# Fitting a helical minibinder to a BclA C-terminal domain

A protein surface rich in threonine, serine and asparagine poses an awkward chemical problem. Its polar groups are already well served by water, so a binder must compensate for the hydrogen bonds it displaces while finding what nonpolar surface it can. Such a site, on a BclA C-terminal domain-containing protein from Bacillota, was the target here.

Target sequence: MGRLPGPPGPPGPQGPQGPQGPQGPQGPQGICPPCPPGPQGPQGLQGVTGATGTAGAIGATGSPGATGATGSAGANGATGSAGATGAGATGSTGSTGATGPTGTAGGVLSFADFFALMPPDNAATVAPGTDVSFPQDGPTSGTTIFRTSASTFNLSTIGTYQVLFQCSVTEAGQVLLTLNGADVASSVIGRATGTTQMAGMALLQTTVINSIITVRNPAGNSTALTMTPIAGGTRPVSAHLIIIQIA

Starting binder: GYTPAERASLRKILADVQKYLAEVQQERAEAVATADPESEEDRALIRRLTYRISRQKENIAHVRRQLA

A model of the two together, with the target as the first chain:
Amino acid sequence: MGRLPGPPGPPGPQGPQGPQGPQGPQGPQGICPPCPPGPQGPQGLQGVTGATGTAGAIGATGSPGATGATGSAGANGATGSAGATGAGATGSTGSTGATGPTGTAGGVLSFADFFALMPPDNAATVAPGTDVSFPQDGPTSGTTIFRTSASTFNLSTIGTYQVLFQCSVTEAGQVLLTLNGADVASSVIGRATGTTQMAGMALLQTTVINSIITVRNPAGNSTALTMTPIAGGTRPVSAHLIIIQIA
Amino acid sequence: GYTPAERASLRKILADVQKYLAEVQQERAEAVATADPESEEDRALIRRLTYRISRQKENIAHVRRQLA
């Protein structure tokens, strides 16, 4: 079911403290009637240290929660007040940095569902080196994931895709995913026994736009695969492919 | 913009989807020609094929926008 976004990431680190303010100016010279000018007053005191910089922004919420950007450095502390005939005032504390932007809510970016029913949705057999057909369309979102034939499927954007696939076959054998014609070794599934289901999953990361995936009976296998109905009846599902873009 | 190689790949993808659309259109025409109008199974098949056609037209439009 739909997932709520993860919580916001932690705030970024606090910015650095601002530099110390400059020393105050010297005090005014005194006044002395009917005689020479009085001596110059003493120099004013040094200004106080500038305030601590602002706290960093709250990080973005992501899947799994991305850390937010580090906050910007705090502003320089204010210049200390001029040295009065007395004491200087303490500079004010710098303001807290702005909260970072809230991260994007987690969730899937796009999805598609493809499946096969009874023959002739697949040929009598799927020979080694050839691809399983999923000619029926289930639910889909947008246009990022779409078929280019009964057996080839386009992933429009560069991203990370979760792929689930299932074939019901009469022969012992293997299937795997291909990405742009190349076998995806981590997606190999197979069974040593006869008629049964093979179900597999993989995460695919694409590096080029409009990457093509297929489900293949790999070249070099000795056995063609017969896609068989599992449940019987007039329209049983014999194979399924679900593609979900998660990043 | 896309590189020349990416544009060539997109043109191939467009051709593939157009070919597939023609295949589904032919399949629908054959289903209509042989349909029993009182059969729900035949009507359901035609509805599924009609939906597949509309989806391929959307896919073609999408790829054409990428090529523009």

All structures and outcomes were computer predictions rather than measurements, with binding judged by a model's score for the interface.

The binder had 68 residues, so every residue numbered above 100 belongs to the target. Its first helix initially lay against target I209, N210 and the stretch from F146 to A150, while its second reached from P135 and D137 to T143 and F146. A script made each candidate from the best design so far, called the baseline.

## Candidate 1: Y2M and R52Y

With Y2M and R52Y, the design was superior to the start by the score. In the binder's opening loop, Y2 had rested on target I209, which methionine only grazed. On helix 2, R52 had packed against P135 and hydrogen-bonded to its backbone. Tyrosine instead lay against Q136 and D137, bonding to the former and to the backbone of the latter.

Binder R48 and Q66 also gained hydrogen bonds, to Q136 and N210 respectively. This comparison could not divide the credit, and both edits were carried forward.

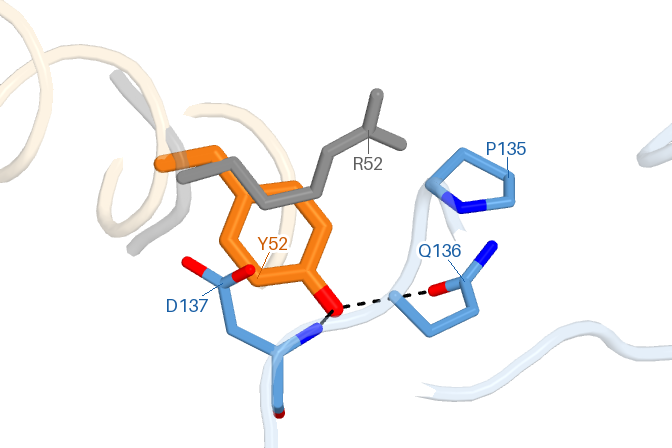
R52Y beside target P135, Q136 and D137, with the old side chain gray, the new one orange and target residues blue. In every panel, a dashed line is a polar contact in that particular model; some don't hold up in repeat predictions, and the text doesn't count them.

## Candidate 2: R48L, Y52K, Q56E and N59L

Combining R48L, Y52K, Q56E and N59L gave a far inferior score. These helix 2 positions had contacted target Q136, D137, F146 and R147, but the variant could not be placed reliably. Losing both hydrogen bonds to Q136 was one possible cause, although no single edit could be blamed.

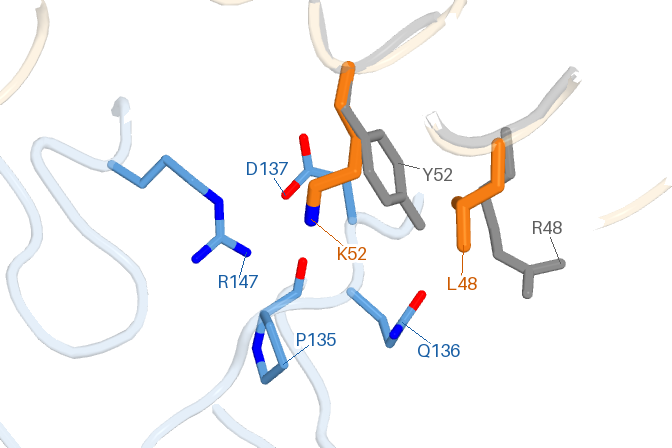
Y52K and R48L laid onto the baseline pose, with target P135, Q136, D137 and R147.

## Candidate 3: Y52L and H62Q

The pair Y52L and H62Q was far inferior to the baseline by the score. On helix 2, H62 had hydrogen-bonded to target T143 and S156 and leaned on F146. The new pose was uncertain, but both edits removed a flat ring, and leucine could not reproduce the side-chain hydrogen bonds of Y52. Either loss may have mattered.

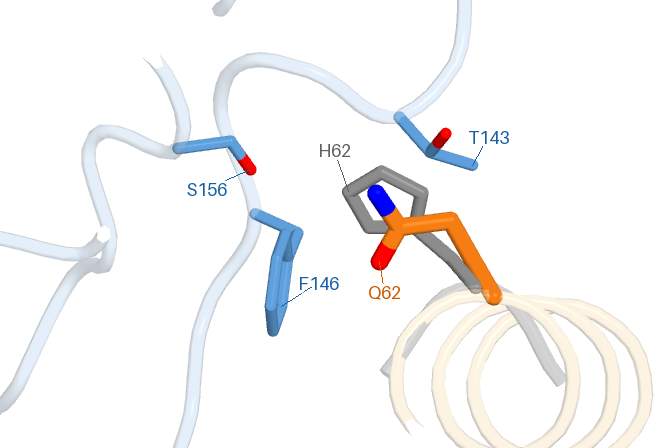
H62Q laid onto the baseline pose, with target T143, F146 and S156.

## Candidate 4: M2Y

Restoring tyrosine through M2Y proved inferior by the score. The ring regained the packing on target I209, while binder Q66 lost its hydrogen bond to N210. Methionine therefore seemed to have contributed to candidate 1, and it stayed. A closer local contact did not guarantee a better interface overall.

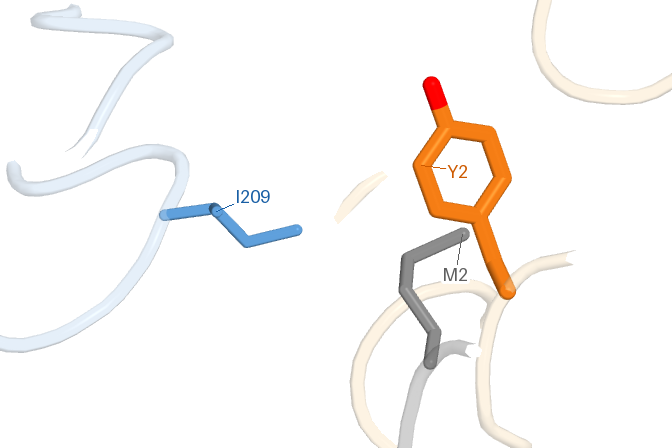
M2Y beside target I209.

## Candidate 5: L10W

By the score, L10W was superior to the baseline. Leucine at this helix 1 position had touched only target N210, whereas tryptophan spanned S156, I209 and N210. Nearby, binder S9 gained a hydrogen bond to N210, and I13 added packing on T148 and N154.

The broad indole ring probably seated the helix more fully, outweighing the hydrogen bonds lost by binder H62 and Q66. W10 joined the baseline.

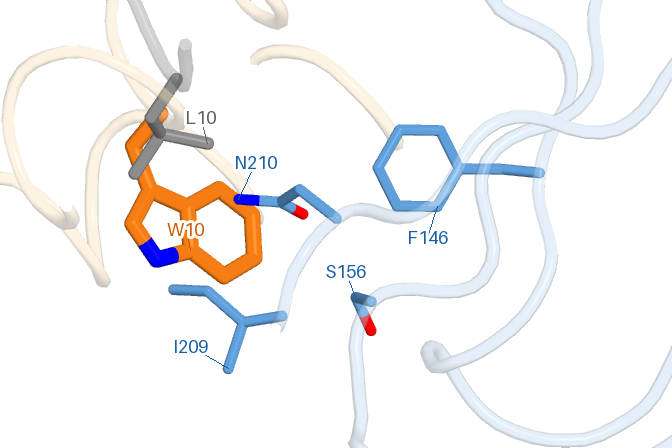
L10W among target F146, S156, I209 and N210.

## Candidate 6: I13Y

The I13Y edit left the design far inferior by the score. From the middle of helix 1, isoleucine had nestled among target F146, T148, N154 and N210. No dependable pose emerged with tyrosine, whose long, rigid side chain may not have fitted that space.

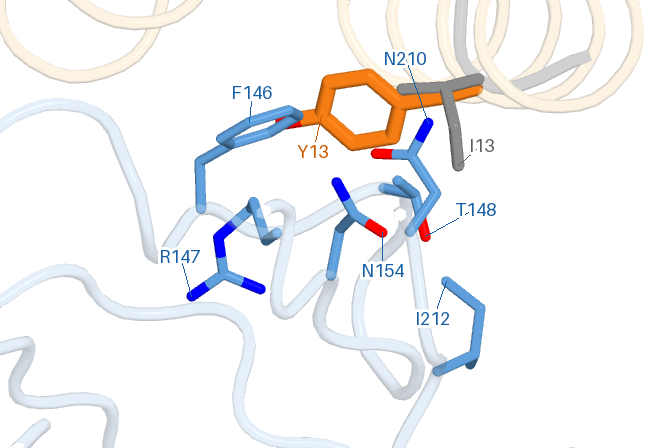
I13Y laid onto the baseline pose, with target F146, R147, T148, N154, N210 and I212.

## Candidate 7: S9Q and I13T

Together, S9Q and I13T scored as inferior to the baseline. Glutamine at position 9 exchanged serine's hydrogen bond to target N210 for one to the I209 backbone. Threonine at 13 kept only the F146 contact. It branches like isoleucine but is smaller and more polar, so it plausibly underfilled the site, though its effect was not isolated.

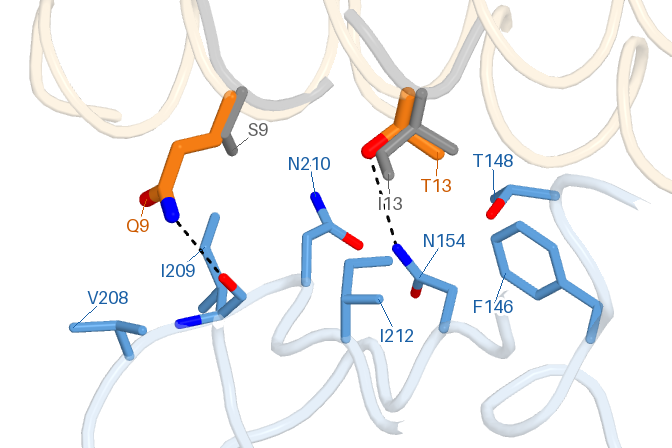
I13T and S9Q with target F146, T148, N154, V208, I209, N210 and I212.

## Candidate 8: Y20L

Y20L produced a far inferior score. Further along helix 1, tyrosine had covered target R147, S149 and A150, and with leucine the model found no trustworthy placement. An aromatic face can lie along an arginine and an adjoining loop, a fit that shorter, branched leucine may have been unable to copy.

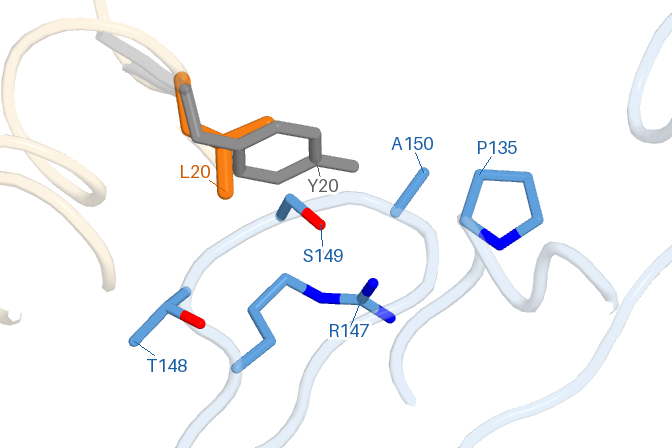
Y20L laid onto the baseline pose, with target P135, R147, T148, S149 and A150.

## Candidate 9: S9D

The design carrying S9D was far inferior by the score. Serine had hydrogen-bonded to target N210, while aspartate's contacts could not be assigned with confidence. A carboxylate is costly to strip of water and cannot donate a hydrogen bond as a hydroxyl does, which might explain why so small an edit mattered so much.

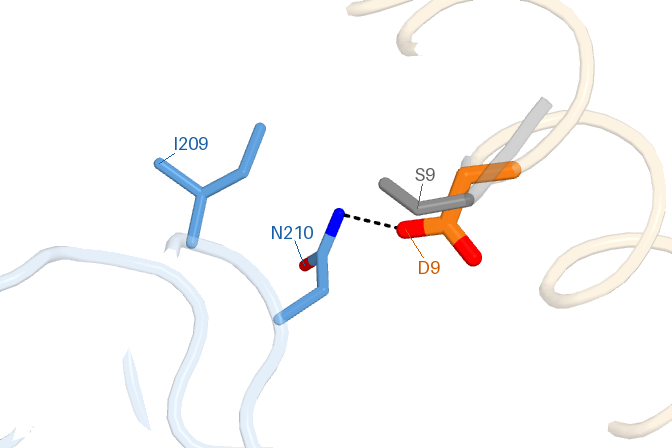
S9D beside target I209 and N210.

## Candidate 10: W10S

With W10S, the score was far inferior to the baseline's. Serine formed a hydrogen bond to target N210 but gave up tryptophan's packing across S156, I209 and N210, and binder S9 lost its own bond to N210. New contacts elsewhere did not compensate. Tryptophan, leucine and serine together suggested that position 10 rewarded broad coverage.

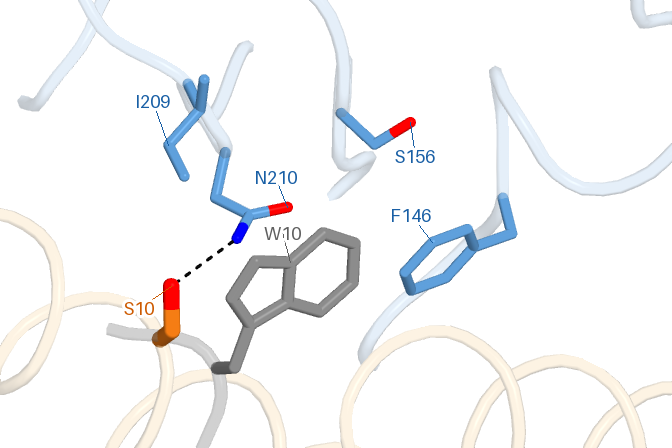
W10S among target F146, S156, I209 and N210.

## Candidate 11: Y52R

Restoring arginine through Y52R proved superior by the score. Tyrosine's contacts with target Q136 and D137 gave way to packing on P135 and a hydrogen bond to its backbone, a natural partner for arginine's donor groups. Binder R48 settled against L117 and Y51 against D137, although W10 lost touch with I209.

Helix 2 may simply have sat better this way. R52 was carried forward, a reminder that an edit within a successful pair, as R52Y had been, need not be helpful itself.

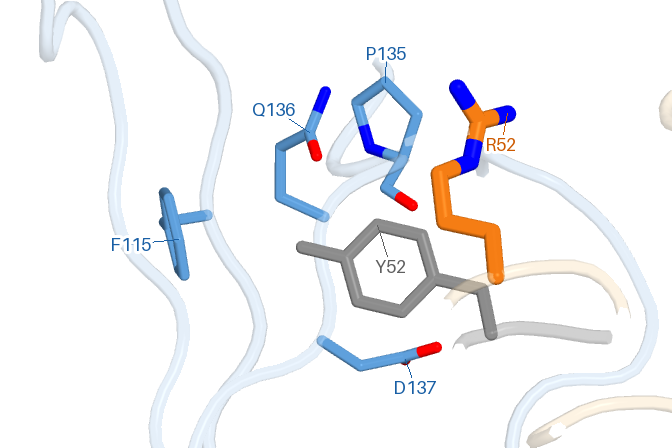
Y52R with target F115, P135, Q136 and D137.

## Candidate 12: R48A and Y51I

R48A with Y51I was inferior by the score. Arginine had lain against target L117 and tyrosine against D137, and neither replacement held a lasting contact. The shorter side chains probably could not reach the target from this part of helix 2, though their separate costs were unknown.

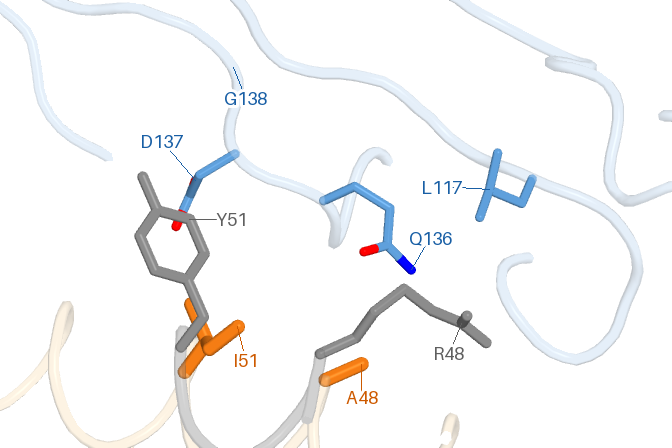
R48A and Y51I with target L117, Q136, D137 and G138.

## Candidate 13: E6H, I13M, R48A and Q56M

The set E6H, I13M, R48A and Q56M came out far inferior by the score. Histidine at 6 kept glutamate's packing on target I209, but methionine at 13 retained only N154 of isoleucine's partners. A48 left L117 and merely brushed Q136, and M56 lost the contact with R147. Thinner packing along both helices was the likely cause.

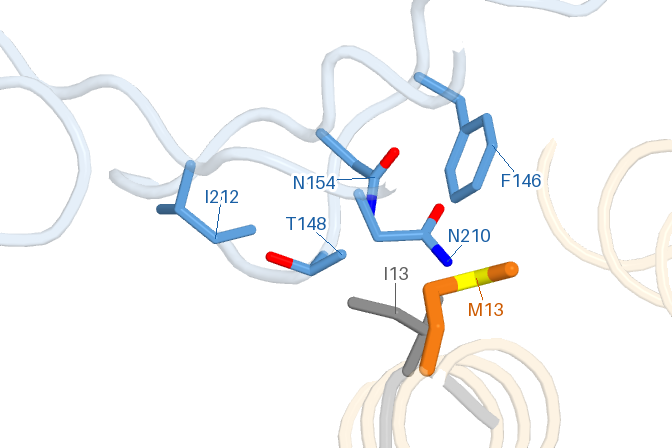
I13M among target F146, T148, N154, N210 and I212.

## Candidate 14: I13H and N59I

Pairing I13H with N59I made the design far inferior by the score. The binder shifted, leaving H13 against target T148 and I212. On helix 2, where N59 had touched only F146, isoleucine took over the whole patch formerly held by I13.

Helix 1 lost contacts through E6, S9 and W10, while R52 gained a salt bridge to D137 but approached the like-charged R147. Filling the same patch from the other helix apparently disturbed too much around it.

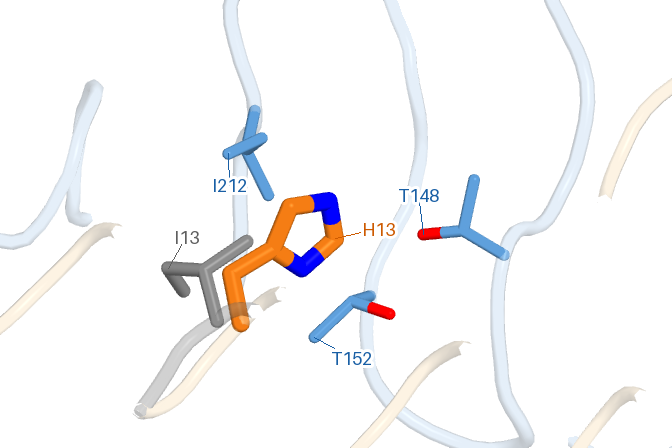
I13H with target T148, T152 and I212, the old binder laid onto the new pose.

## Candidate 15: D16Y, Y20D, R52S and R55Q

The score rated the combination of D16Y, Y20D, R52S and R55Q inferior. Y16 packed on target T148, which aspartate had scarcely reached. D20 traded tyrosine's broad coverage for a salt bridge to R147, keeping contact with S149. S52 left P135 to hydrogen-bond with D137, and Q55 left D137 to bond with T140.

Meanwhile, binder H62 lost its hold on F146 and the T143 backbone. The new polar links, which had to compete with water, perhaps did not repay the lost packing.

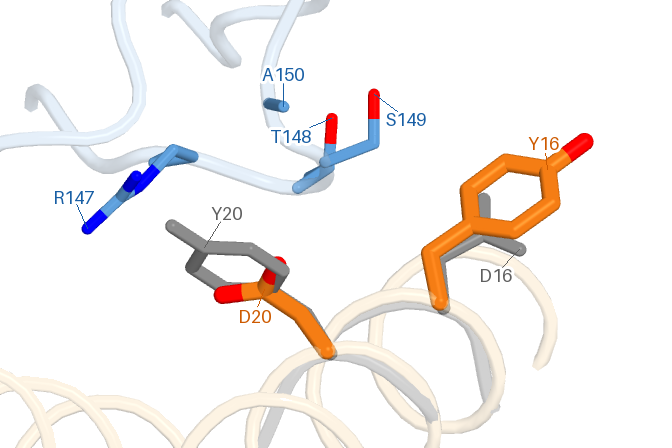
Y20D and D16Y with target R147, T148, S149 and A150, the old binder laid onto the new pose.

## Candidate 16: M2Y, Y51H, Q56S and E58K

Making M2Y, Y51H, Q56S and E58K together yielded a superior score. Y2 rested on target I209, where methionine no longer had a stable contact, and binder W10 regained I209 too. H51 replaced tyrosine's packing on D137 with a hydrogen bond to its backbone. S56 gave up R147, Y20 lost T148, and position 58 made no lasting contact before or after.

Better coverage of I209 or the new bond may have helped. M2Y alone had been inferior in an earlier baseline, so either its effect depended on context or its companions outweighed it. All four edits were kept.

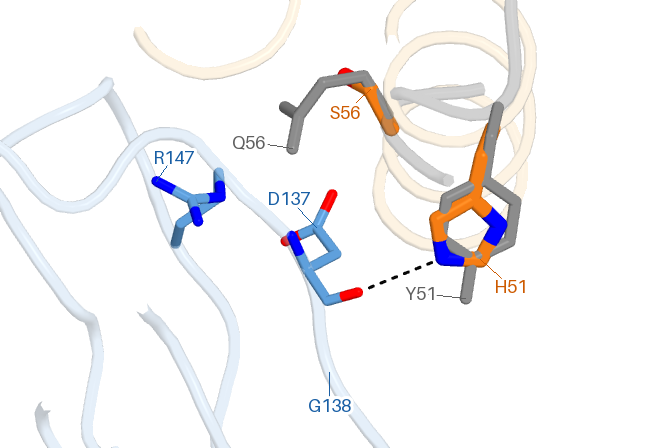
Y51H and Q56S with target D137, G138 and R147.

## Candidate 17: E6Q

E6Q was roughly level with the baseline by the score. Glutamate and glutamine both packed on target I209 from helix 1, suggesting that their shared shape mattered more than charge. The baseline kept E6.

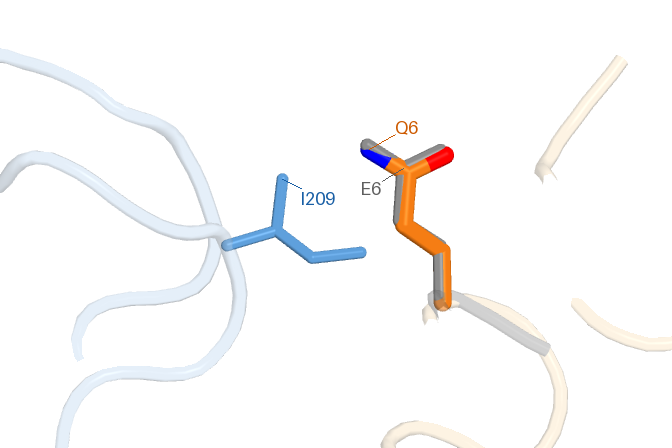
E6Q beside target I209.

## The final design and what the target favored

Candidate 16 was the best design overall, far superior to the start by the score and with a confidently predicted interface. Its net edits were L10W, Y51H, Q56S and E58K.

Final binder: GYTPAERASWRKILADVQKYLAEVQQERAEAVATADPESEEDRALIRRLTHRISRSKKNIAHVRRQLA

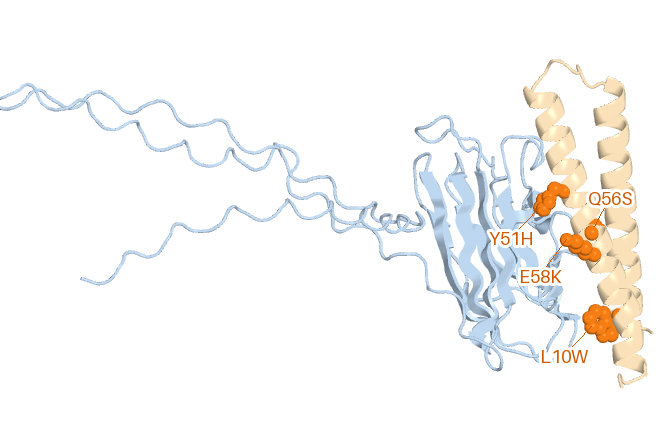
The final complex, with the target pale blue, the binder pale orange and side chains that differ from the start as orange spheres.

On helix 1, the predictions favored a small hydrogen-bonding serine at 9, a broad tryptophan at 10 over target S156, I209 and N210, a compact nonpolar isoleucine at 13 beside F146, and an aromatic tyrosine at 20 along R147.

On helix 2, the best design used polar side chains to reach the target's backbone: H51 to D137, R52 to P135, R55 to G138 and H62 to T143. Of these, only arginine at 52 was tested alone. Binder R48 reached L117, while N59, H62 and V63 gathered around F146. Positions 6, 56 and 58 tolerated some change, and position 2 gave mixed results.

The predictions disfavored a negative charge at 9, a small residue at 10, a bulky ring at 13 and leucine at 20, as well as shortening 48 and 51 together. Every candidate that replaced I13 was inferior. Even on this polar site, predicted binding was best when hydrogen bonds accompanied well-fitted packing at positions 10, 13 and 20.